Side-chain recognition between an antibody Fv and an IrrE-like protein

The target is an IrrE N-terminal-like domain-containing protein from Micrococcaceae, possibly a single domain of it. The site lies toward the end of the chain, where helices and loops present hydrophobic side chains, backbone groups and some acidic residues.

Target: MFDPWGTLRRLTHIHVSFVRMPDGAPGRTDGLRVIWLDKQLQQVERRCALAHELVHIELGHDGCQRPCIEHEVRVVTARNLIPIGNLCQHAAWARSVQELAEELWVTADVLTDRLGSLTADETAQLSLVEHQNR

Starting Fv: VH: QVQLVQSGAEVKKPGASVKVSCKGSGYNLASHWIHWVRQAPGQRLEWIGEILRRLDFTKYNQKFKGRVTLTVDISASTAYMELSSLRSEDTAVYYCARFILEPGLESDIWGQGTLVTVSS VL: DVVMTQSPLSLPVTPGEPASISCRSSQSLLSDDGNNYLNWYLQKPGQSPQLLIYGASNRASGVPDRFSGSGSGTDFTLKISRVEAEDVGVYYCMQLYETPFTFGQGTKVEIK

A model of the two together, with the target as the first chain:
């Protein structure tokens, strides 16, 4: 399972700073050595925000990104945090989208991004799970 | 056995909204992908969007962004497509459908279609 | 968006003769699972689309075996081994590889 905090611990050149974000953004990075996370985030939000900024670093983004690039980062982040096997495993029994997001240890926004990025074969797998929940 | 039965034809003026219904029988609509597709006279079919109600998930063709809303009323076993700010080019037959991509189906299920005419 | 291109757009046929319709996609429809996400439909006059072939080559339930599909990746073909009068209508390919799902222009098959 992808672990953003474990990934961060292996990247000893990167420093995380918890600050009050003036624009309300959950996180930011310089693309090289620093990740800023809003200090008011709850644990799950912080995990997701860290994962998002780590994707920016992995992709080599070192400044403000256009909306289409930010969308791509959200998709990669959601796919890293929610492998299709984990999604299907928990969707088989979760009673609501909120419970599903809680069990996957992600925010509802990350889960929505994951569902919006399903490939054709992933949709078929999830549809099998939904069929069995009839 | 399994059917999708749509509401009747509608005539609307530009700027109005239309809400097309799609009633499913013999199953729970919430656990199935419901797709909406339209066909303007003499033109190819065009996918509008999809909904999976149980997971509160919708996705829309960007062409219709901001003008289309898909919902499912579980108690009525009915899916809805609402299209706002209608234009004359929105004149089309609108279909709801379930595609065979879902397991348990041996073919697609399509509604009979709903003609929406937008004219001054 | 994936662009789907059909040819021919009009196909007059003599009953009992074979017919062949081509569909080309602007990108591969072959998924990592080894499946092609390409469907073929027939729309008879005044009717909803009717699924003929799914996954490029699988006949849907109730579809006569004179219909067959082939192809992979970007190039797909629908064949009717012996056209019958009831086969008249407009044939569409549709990709289900990624949203928005998109259709070809259609091929009108009619008796000459």
């Amino acid at each position: 399972m992808f672990d953003p905090w474990g990934t961060l611990r292996r990247l000893t050149h990167i420093h995380v700073s918890f600050v009050r974000m003036p624009d309300g953004a959950p996180g930011r990075t310089d693309g090289l050595r620093v990740i800023w996370l809003d200090k008011q985030l709850q644990q799950v939000e912080r995990r997701c925000a860290l994962a998002h900024e780590l994707v920016h670093i992995e992709l080599g983004h070192d400044g403000c990104q256009r909306p289409c690039i930010e969308h791509e980062v959200r998709v990669v982040t959601a796919r890293n945090l929610i492998p299709i096997g984990n999604l299907c495993q928990h969707a088989a029994w979760a009673r609501s989208v909120q419970e599903l997001a809680e069990e996957l240890w992600v925010t509802a926004d990350v889960l929505t991004d994951r569902l919006g990025s399903l490939t054709a074969d992933e949709t078929a797998q999830l549809s099998l799970v939904e069929h069995q929940n009839r | 056995q399994v059917q999708l039965v749509q509401s009747g034809a509608e005539v609307k003026k530009p700027g109005a909204s239309v809400k097309v219904s799609c009633k499913g029988s013999g199953y729970n609509l919430a656990s199935h992908w419901i797709h909406w597709v339209r066909q303007a006279p003499g033109q190819r079919l065009e996918w509008i969007g999809e909904i999976l109600r149980r997971l509160d998930f919708t996705k829309y063709n960007q062409k219709f962004k901001g003008r289309v809303t898909l919902t499912v009323d579980i108690s009525a076993s009915t899916a809805y497509m609402e299209l706002s700010s209608l234009r004359s080019e929105d004149t089309a037959v609108y279909y709801c459908a379930r595609f065979i991509l879902e397991p348990g189906l041996e073919s697609d299920i399509w509604g009979q279609g709903t003609l929406v005419t937008v004219s001054s | 968006d994936v662009v789907m291109t059909q040819s021919p757009l009009s196909l007059p046929v003599t009953p009992g003769e074979p017919a062949s319709i081509s569909c080309r996609s602007s990108q591969s429809l072959l998924s990592d699972d080894g499946n092609n996400y390409l469907n073929w439909y027939l729309q008879k006059p005044g009717q909803s689309p009717q699924l003929l072939i799914y996954g490029a080559s699988n006949r849907a339930s109730g579809v006569p075996d004179r219909f067959s599909g082939s192809g992979s990746g970007t190039d797909f073909t629908l064949k009717i081994s012996r056209v019958e009068a009831e086969d008249v209508g407009v044939y569409y390919c549709m990709q289900l590889y990624e949203t928005p799902f998109t259709f070809g222009q259609g091929t009108k098959v009619e008796i000459k």

Binder residues are marked VH or VL and numbered sequentially along each chain. All structures and binding effects described here are computed predictions, not experimental observations. Each trial makes a swap in the baseline, the best design up to that point.

1. VH P103L, in CDR-H3, gives a large predicted loss and is discarded. Proline rests against target S127 and L128, whereas the leucine variant has no reliable placement. The ring may hold the loop in a shape that a more flexible residue cannot maintain.

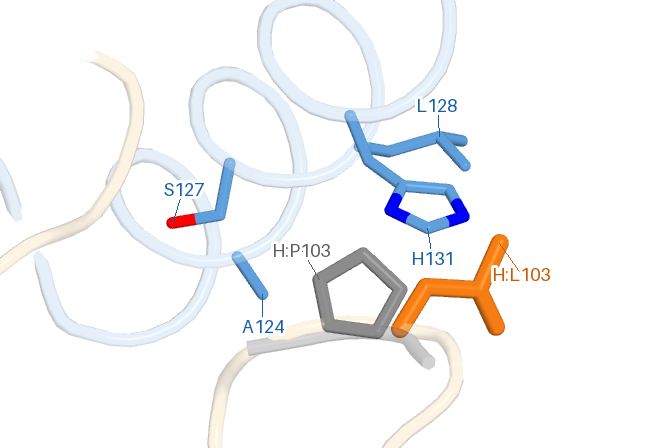
VH P103L near target S127 and L128, with the old side chain gray, the new one orange and target residues blue. Only one of the repeated predictions is pictured each time, with dashes for its possible hydrogen bonds; the text goes by what most predictions agree on, which may be fewer bonds.

2. With VH D56L, in CDR-H2, the modelled interface deteriorates sharply. Aspartate lies against target V97, seemingly a good partner for leucine, yet the variant's position is uncertain. That contact does not explain the result, and aspartate stays.

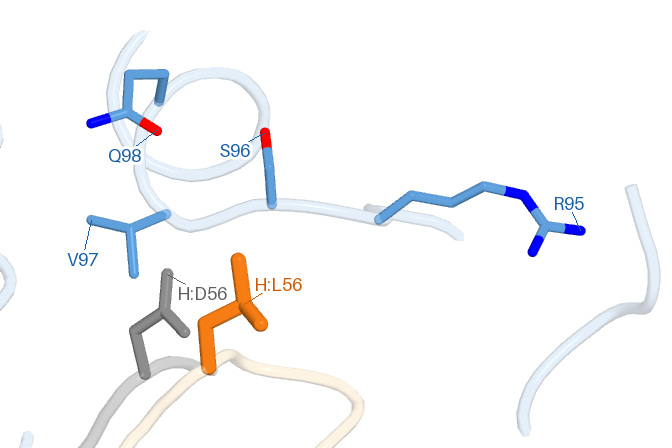
VH D56L beside target S96, V97 and Q98.

3. VH L55F, in CDR-H2, is predicted to stabilize the complex and enters the baseline. Leucine contacts target L115, while phenylalanine settles among A91, A94, S96, V97 and L100. The broad ring probably covers this largely nonpolar patch more fully. The predicted gain comes despite a lost hydrogen bond between VH W33 and target S127.

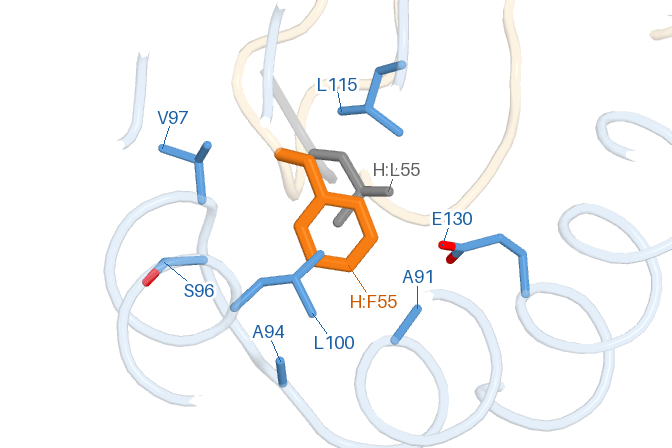
VH L55F among target A91, A94, V97, L100 and L115.

4. The predicted effect of VH W33S, in CDR-H1, is strongly negative, so tryptophan remains. It only grazes target L118, L126 and S127, but with serine no dependable complex emerges. Its bulk may support the neighbouring binder loops, a role that target contacts alone would not reveal.

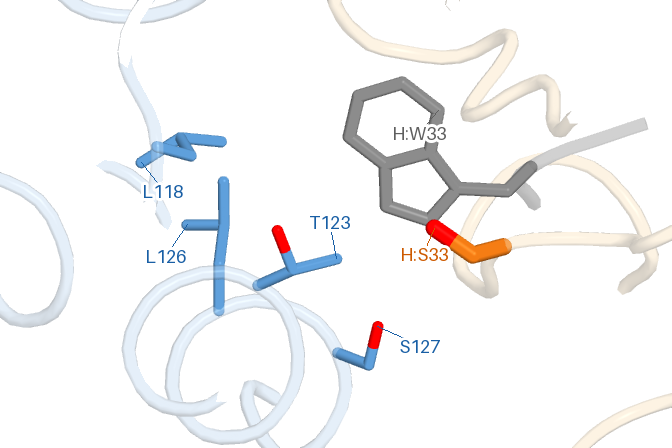
VH W33S near target L118, L126 and S127.

5. VH R54K, in CDR-H2, leaves predicted binding essentially unchanged, and the baseline keeps arginine. Arginine hydrogen-bonds to the backbone of target A91 and A94 and lies against R95. Lysine retains the A94 and R95 contacts, loses the A91 bond and forms a salt bridge with target E130. These changes plausibly offset each other.

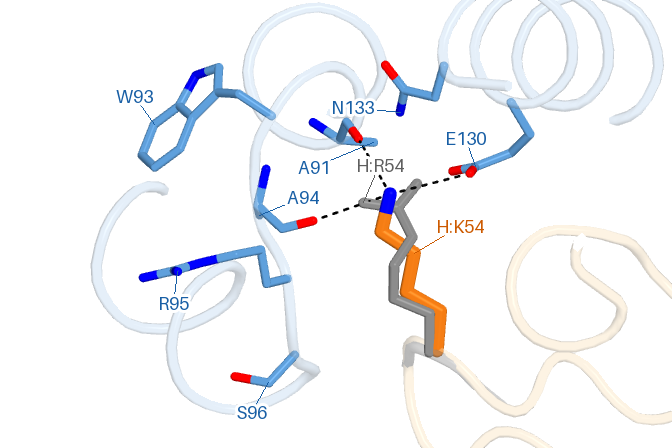
VH R54K with target A91, A94, R95 and E130.

6. VH D56N brings a large predicted loss and is set aside. Asparagine is close in shape to the aspartate that touches target V97, yet the variant cannot be placed with confidence. Since leucine also fares poorly, the negative charge may matter, although no salt bridge to the target accounts for it.

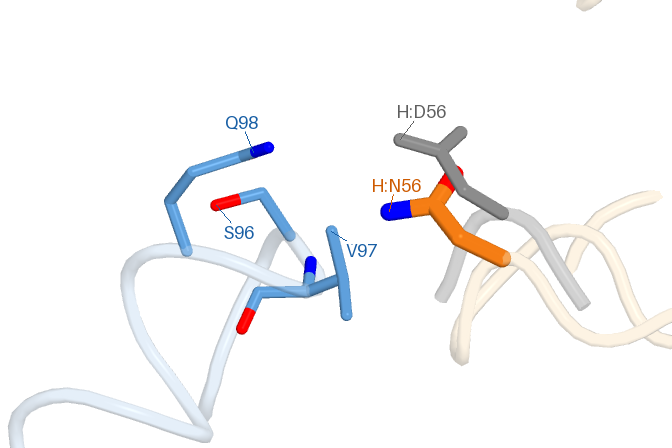
VH D56N overlaid on the baseline pose near target V97.

7. VH L52N, in CDR-H2, is predicted to destabilize the complex severely, and leucine is retained. Leucine leans on target E130, while the asparagine variant has no well-defined binding mode. A polar amide may be a poor substitute for nonpolar packing, even beside a charged residue.

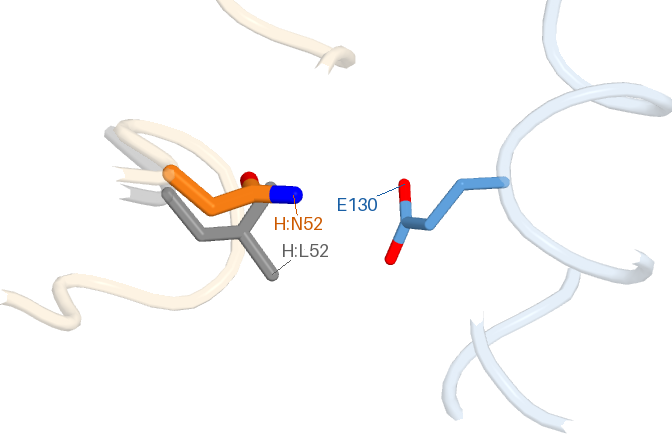
VH L52N overlaid on the baseline pose beside target E130.

8. With VL Y37V, in CDR-L1, the modelled interface improves, and the swap joins VH F55 in the baseline. Both side chains touch target A120. The new contacts arise elsewhere: VH L52 and VH F55 now meet target L128, and VH R54 hydrogen-bonds to its backbone. The smaller valine may let the partners settle together differently, to the benefit of CDR-H2.

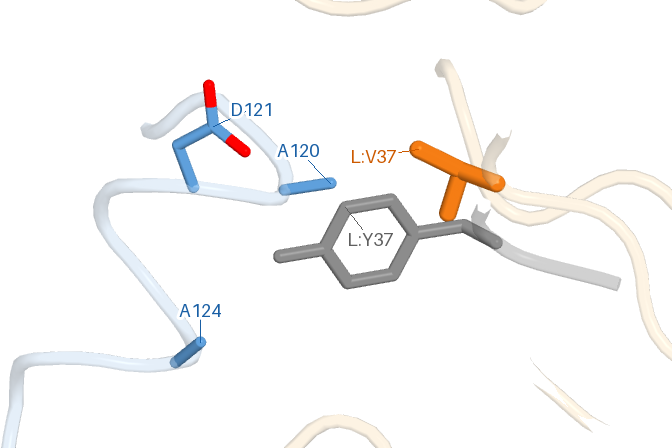
VL Y37V near target A120, D121 and A124.

9. VH R54L has a strongly negative predicted effect and is dropped. Arginine now bonds to the backbone of target A91, A94 and L128 while resting against R95 and L128. Leucine's side chain cannot donate hydrogen bonds, which probably contributes to the variant's uncertain placement.

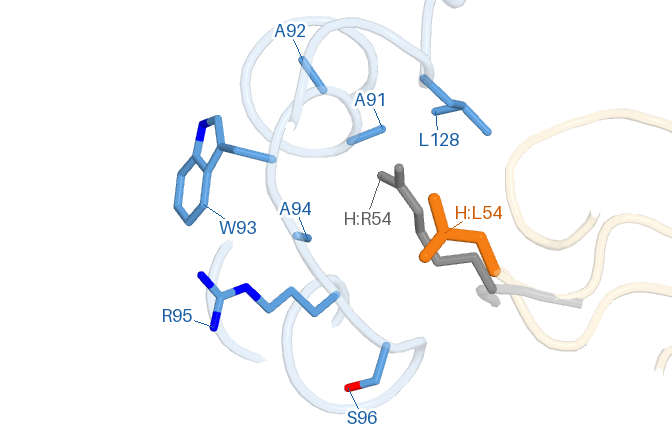
VH R54L overlaid on the baseline pose near target A91, A94 and L128.

10. VH R54F produces a large predicted loss, leaving the baseline as it is. Arginine's bonds to the target backbone give way to an unresolved arrangement. A flat ring offers packing surface, but apparently cannot replace a charged donor facing backbone carbonyls.

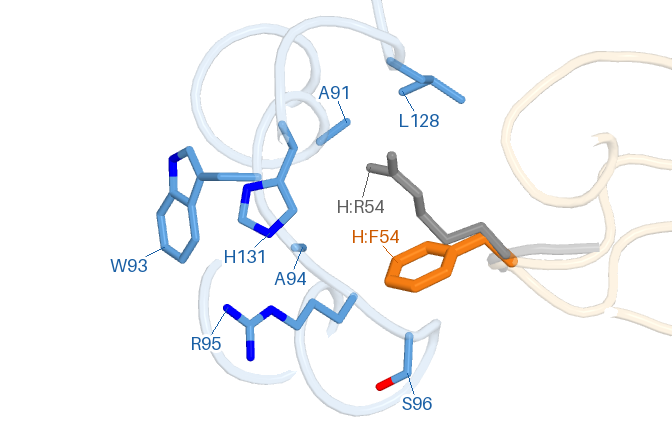
VH R54F overlaid on the baseline pose near target A94, R95 and L128.

11. With VH K59T, in CDR-H2, the modelled interface deteriorates greatly, so lysine stays. Its hydrogen bond reaches the backbone of target G116, whereas the threonine variant finds no convincing position. Threonine can also donate a bond, but is probably too short to span this gap.

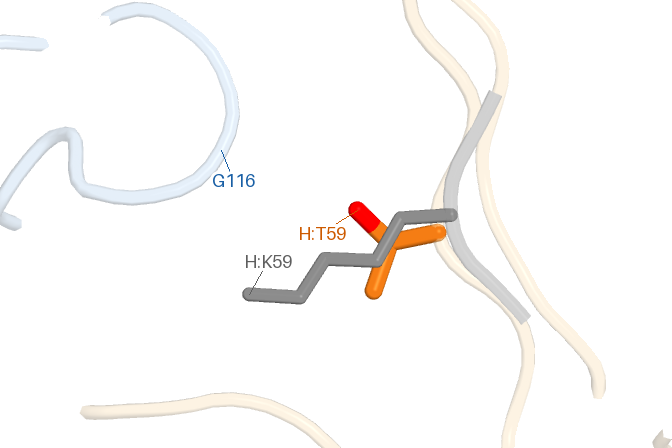
VH K59T overlaid on the baseline pose beside target G116.

12. VH R54Y is predicted to destabilize the complex greatly and is not kept. No trustworthy arrangement replaces arginine's bonds to target A91, A94 and L128. A hydroxyl on a rigid ring seems insufficient. Only lysine is tolerated among the substitutes, suggesting a need for a flexible, positively charged donor.

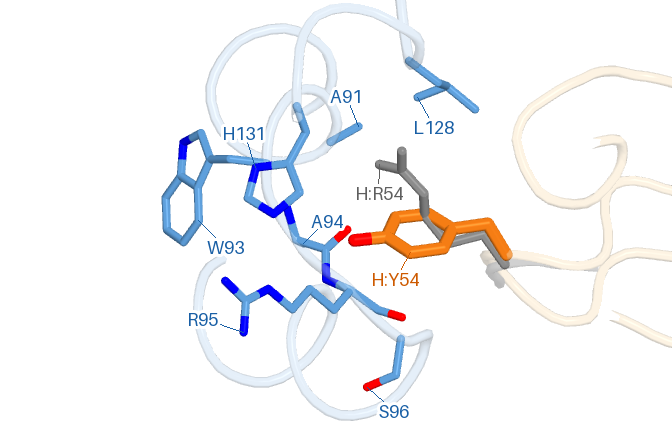
VH R54Y overlaid on the baseline pose near target A91, A94 and L128.

13. VL D33N, in CDR-L1, gives a predicted loss, and aspartate remains. Aspartate touches target D121 and makes a backbone hydrogen bond with it, despite their like charges. Asparagine preserves these contacts, removes the repulsion and adds a hydrogen bond to D121. Elsewhere, VH W33 gains contact with target T123, but VH F55 loses target L128. That distant loss may outweigh the more agreeable local chemistry.

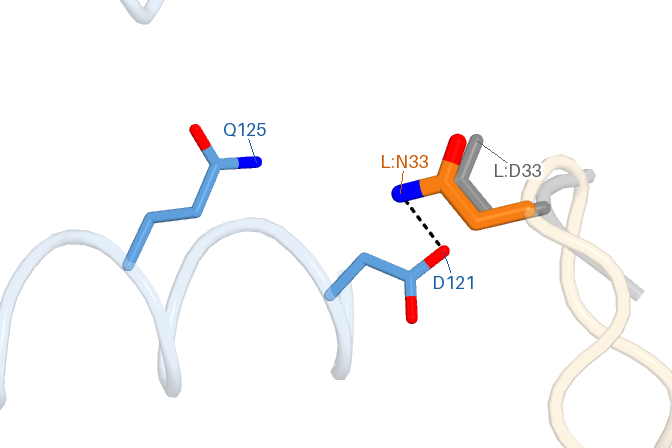
VL D33N beside target D121 and Q125.

14. For VH F55L, a return to the starting residue, the predicted effect is strongly negative. Phenylalanine, which stays, spans target A91, A94, S96, V97, L100 and L128, and leucine presumably covers less. The contacts do not explain why leucine allows a defined placement in the starting design but not alongside VL V37.

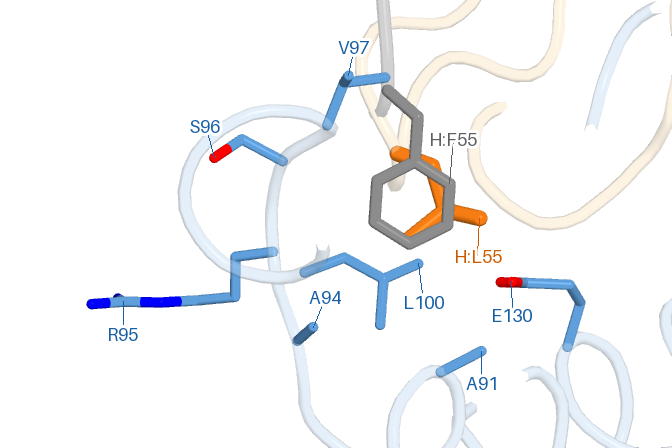
VH F55L among target A91, A94, V97 and L100.

15. VH K59Y leads to a large predicted loss and is rejected. Lysine's bond to the target G116 backbone has no reliably modelled counterpart in the variant. Tyrosine reaches farther than threonine, so length alone seems insufficient, and lysine's charge or flexibility may also count.

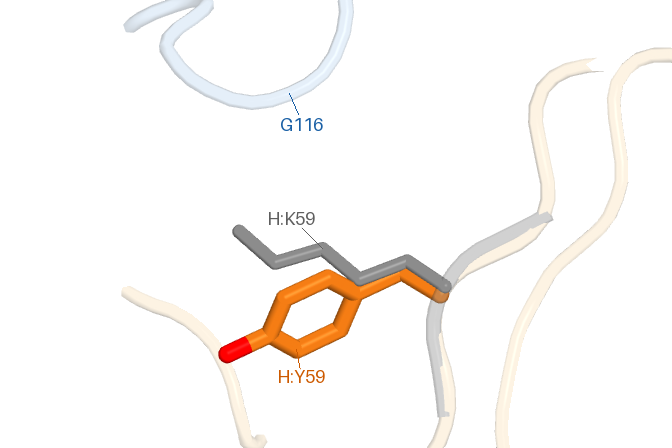
VH K59Y overlaid on the baseline pose beside target G116.

16. With VH F57N, in CDR-H2, the modelled interface deteriorates severely, and phenylalanine is kept. Its ring lies along target T112, L115 and G116, while the asparagine variant's position is unresolved. Glycine leaves an open patch on the helix that a broad ring probably covers better than a small amide.

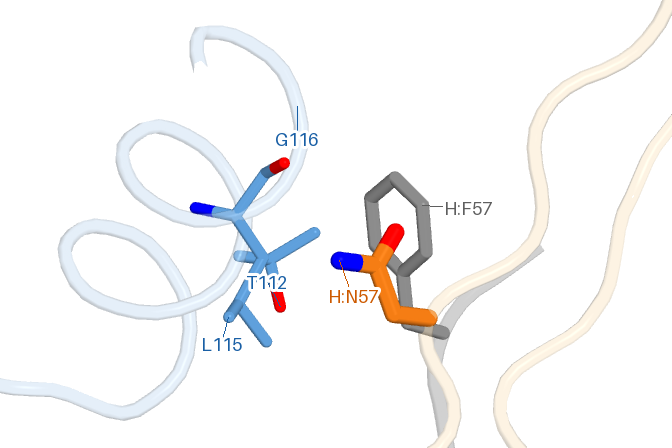
VH F57N overlaid on the baseline pose near target T112, L115 and G116.

The best design in the series carries VH L55F/VL Y37V, a large predicted gain over the start, and its interface is modelled with confidence.

Final Fv: VH: QVQLVQSGAEVKKPGASVKVSCKGSGYNLASHWIHWVRQAPGQRLEWIGEILRRFDFTKYNQKFKGRVTLTVDISASTAYMELSSLRSEDTAVYYCARFILEPGLESDIWGQGTLVTVSS VL: DVVMTQSPLSLPVTPGEPASISCRSSQSLLSDDGNNVLNWYLQKPGQSPQLLIYGASNRASGVPDRFSGSGSGTDFTLKISRVEAEDVGVYYCMQLYETPFTFGQGTKVEIK

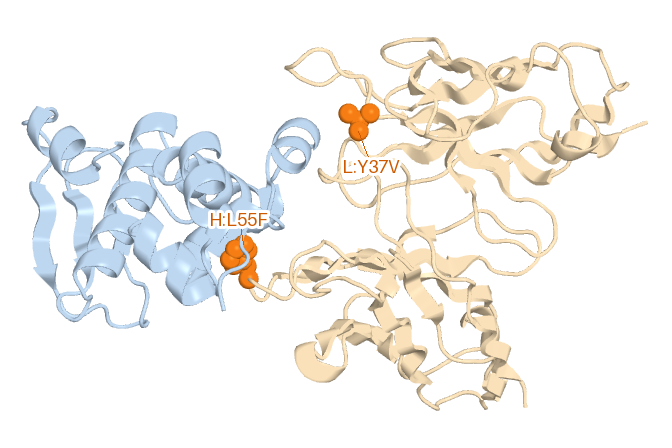
The final complex, with the target pale blue, the binder pale orange and the changed side chains, VH F55 and VL V37, as orange spheres.

Against this target, the predictions favor an interface centred on CDR-H2. Phenylalanine suits VH 55, at the patch around target A94, V97 and L100, and VH 57, along the helix bearing L115 and G116. Long, positively charged donors suit the target backbone: arginine or possibly lysine at VH 54, and lysine at VH 59. The predictions also favor keeping bulky VH W33, nonpolar VH L52, acidic VH D56 and rigid VH P103, however modest their contacts appear.

In CDR-L1, they favor compact valine at VL 37 beside target A120, and aspartate over asparagine at VL 33, near the target D121 that VL S31 and VL N35 engage through hydrogen bonds. They argue against shrinking the VH aromatics, replacing the charged donors with neutral residues, or removing an acid merely because its nearest target neighbour looks mismatched.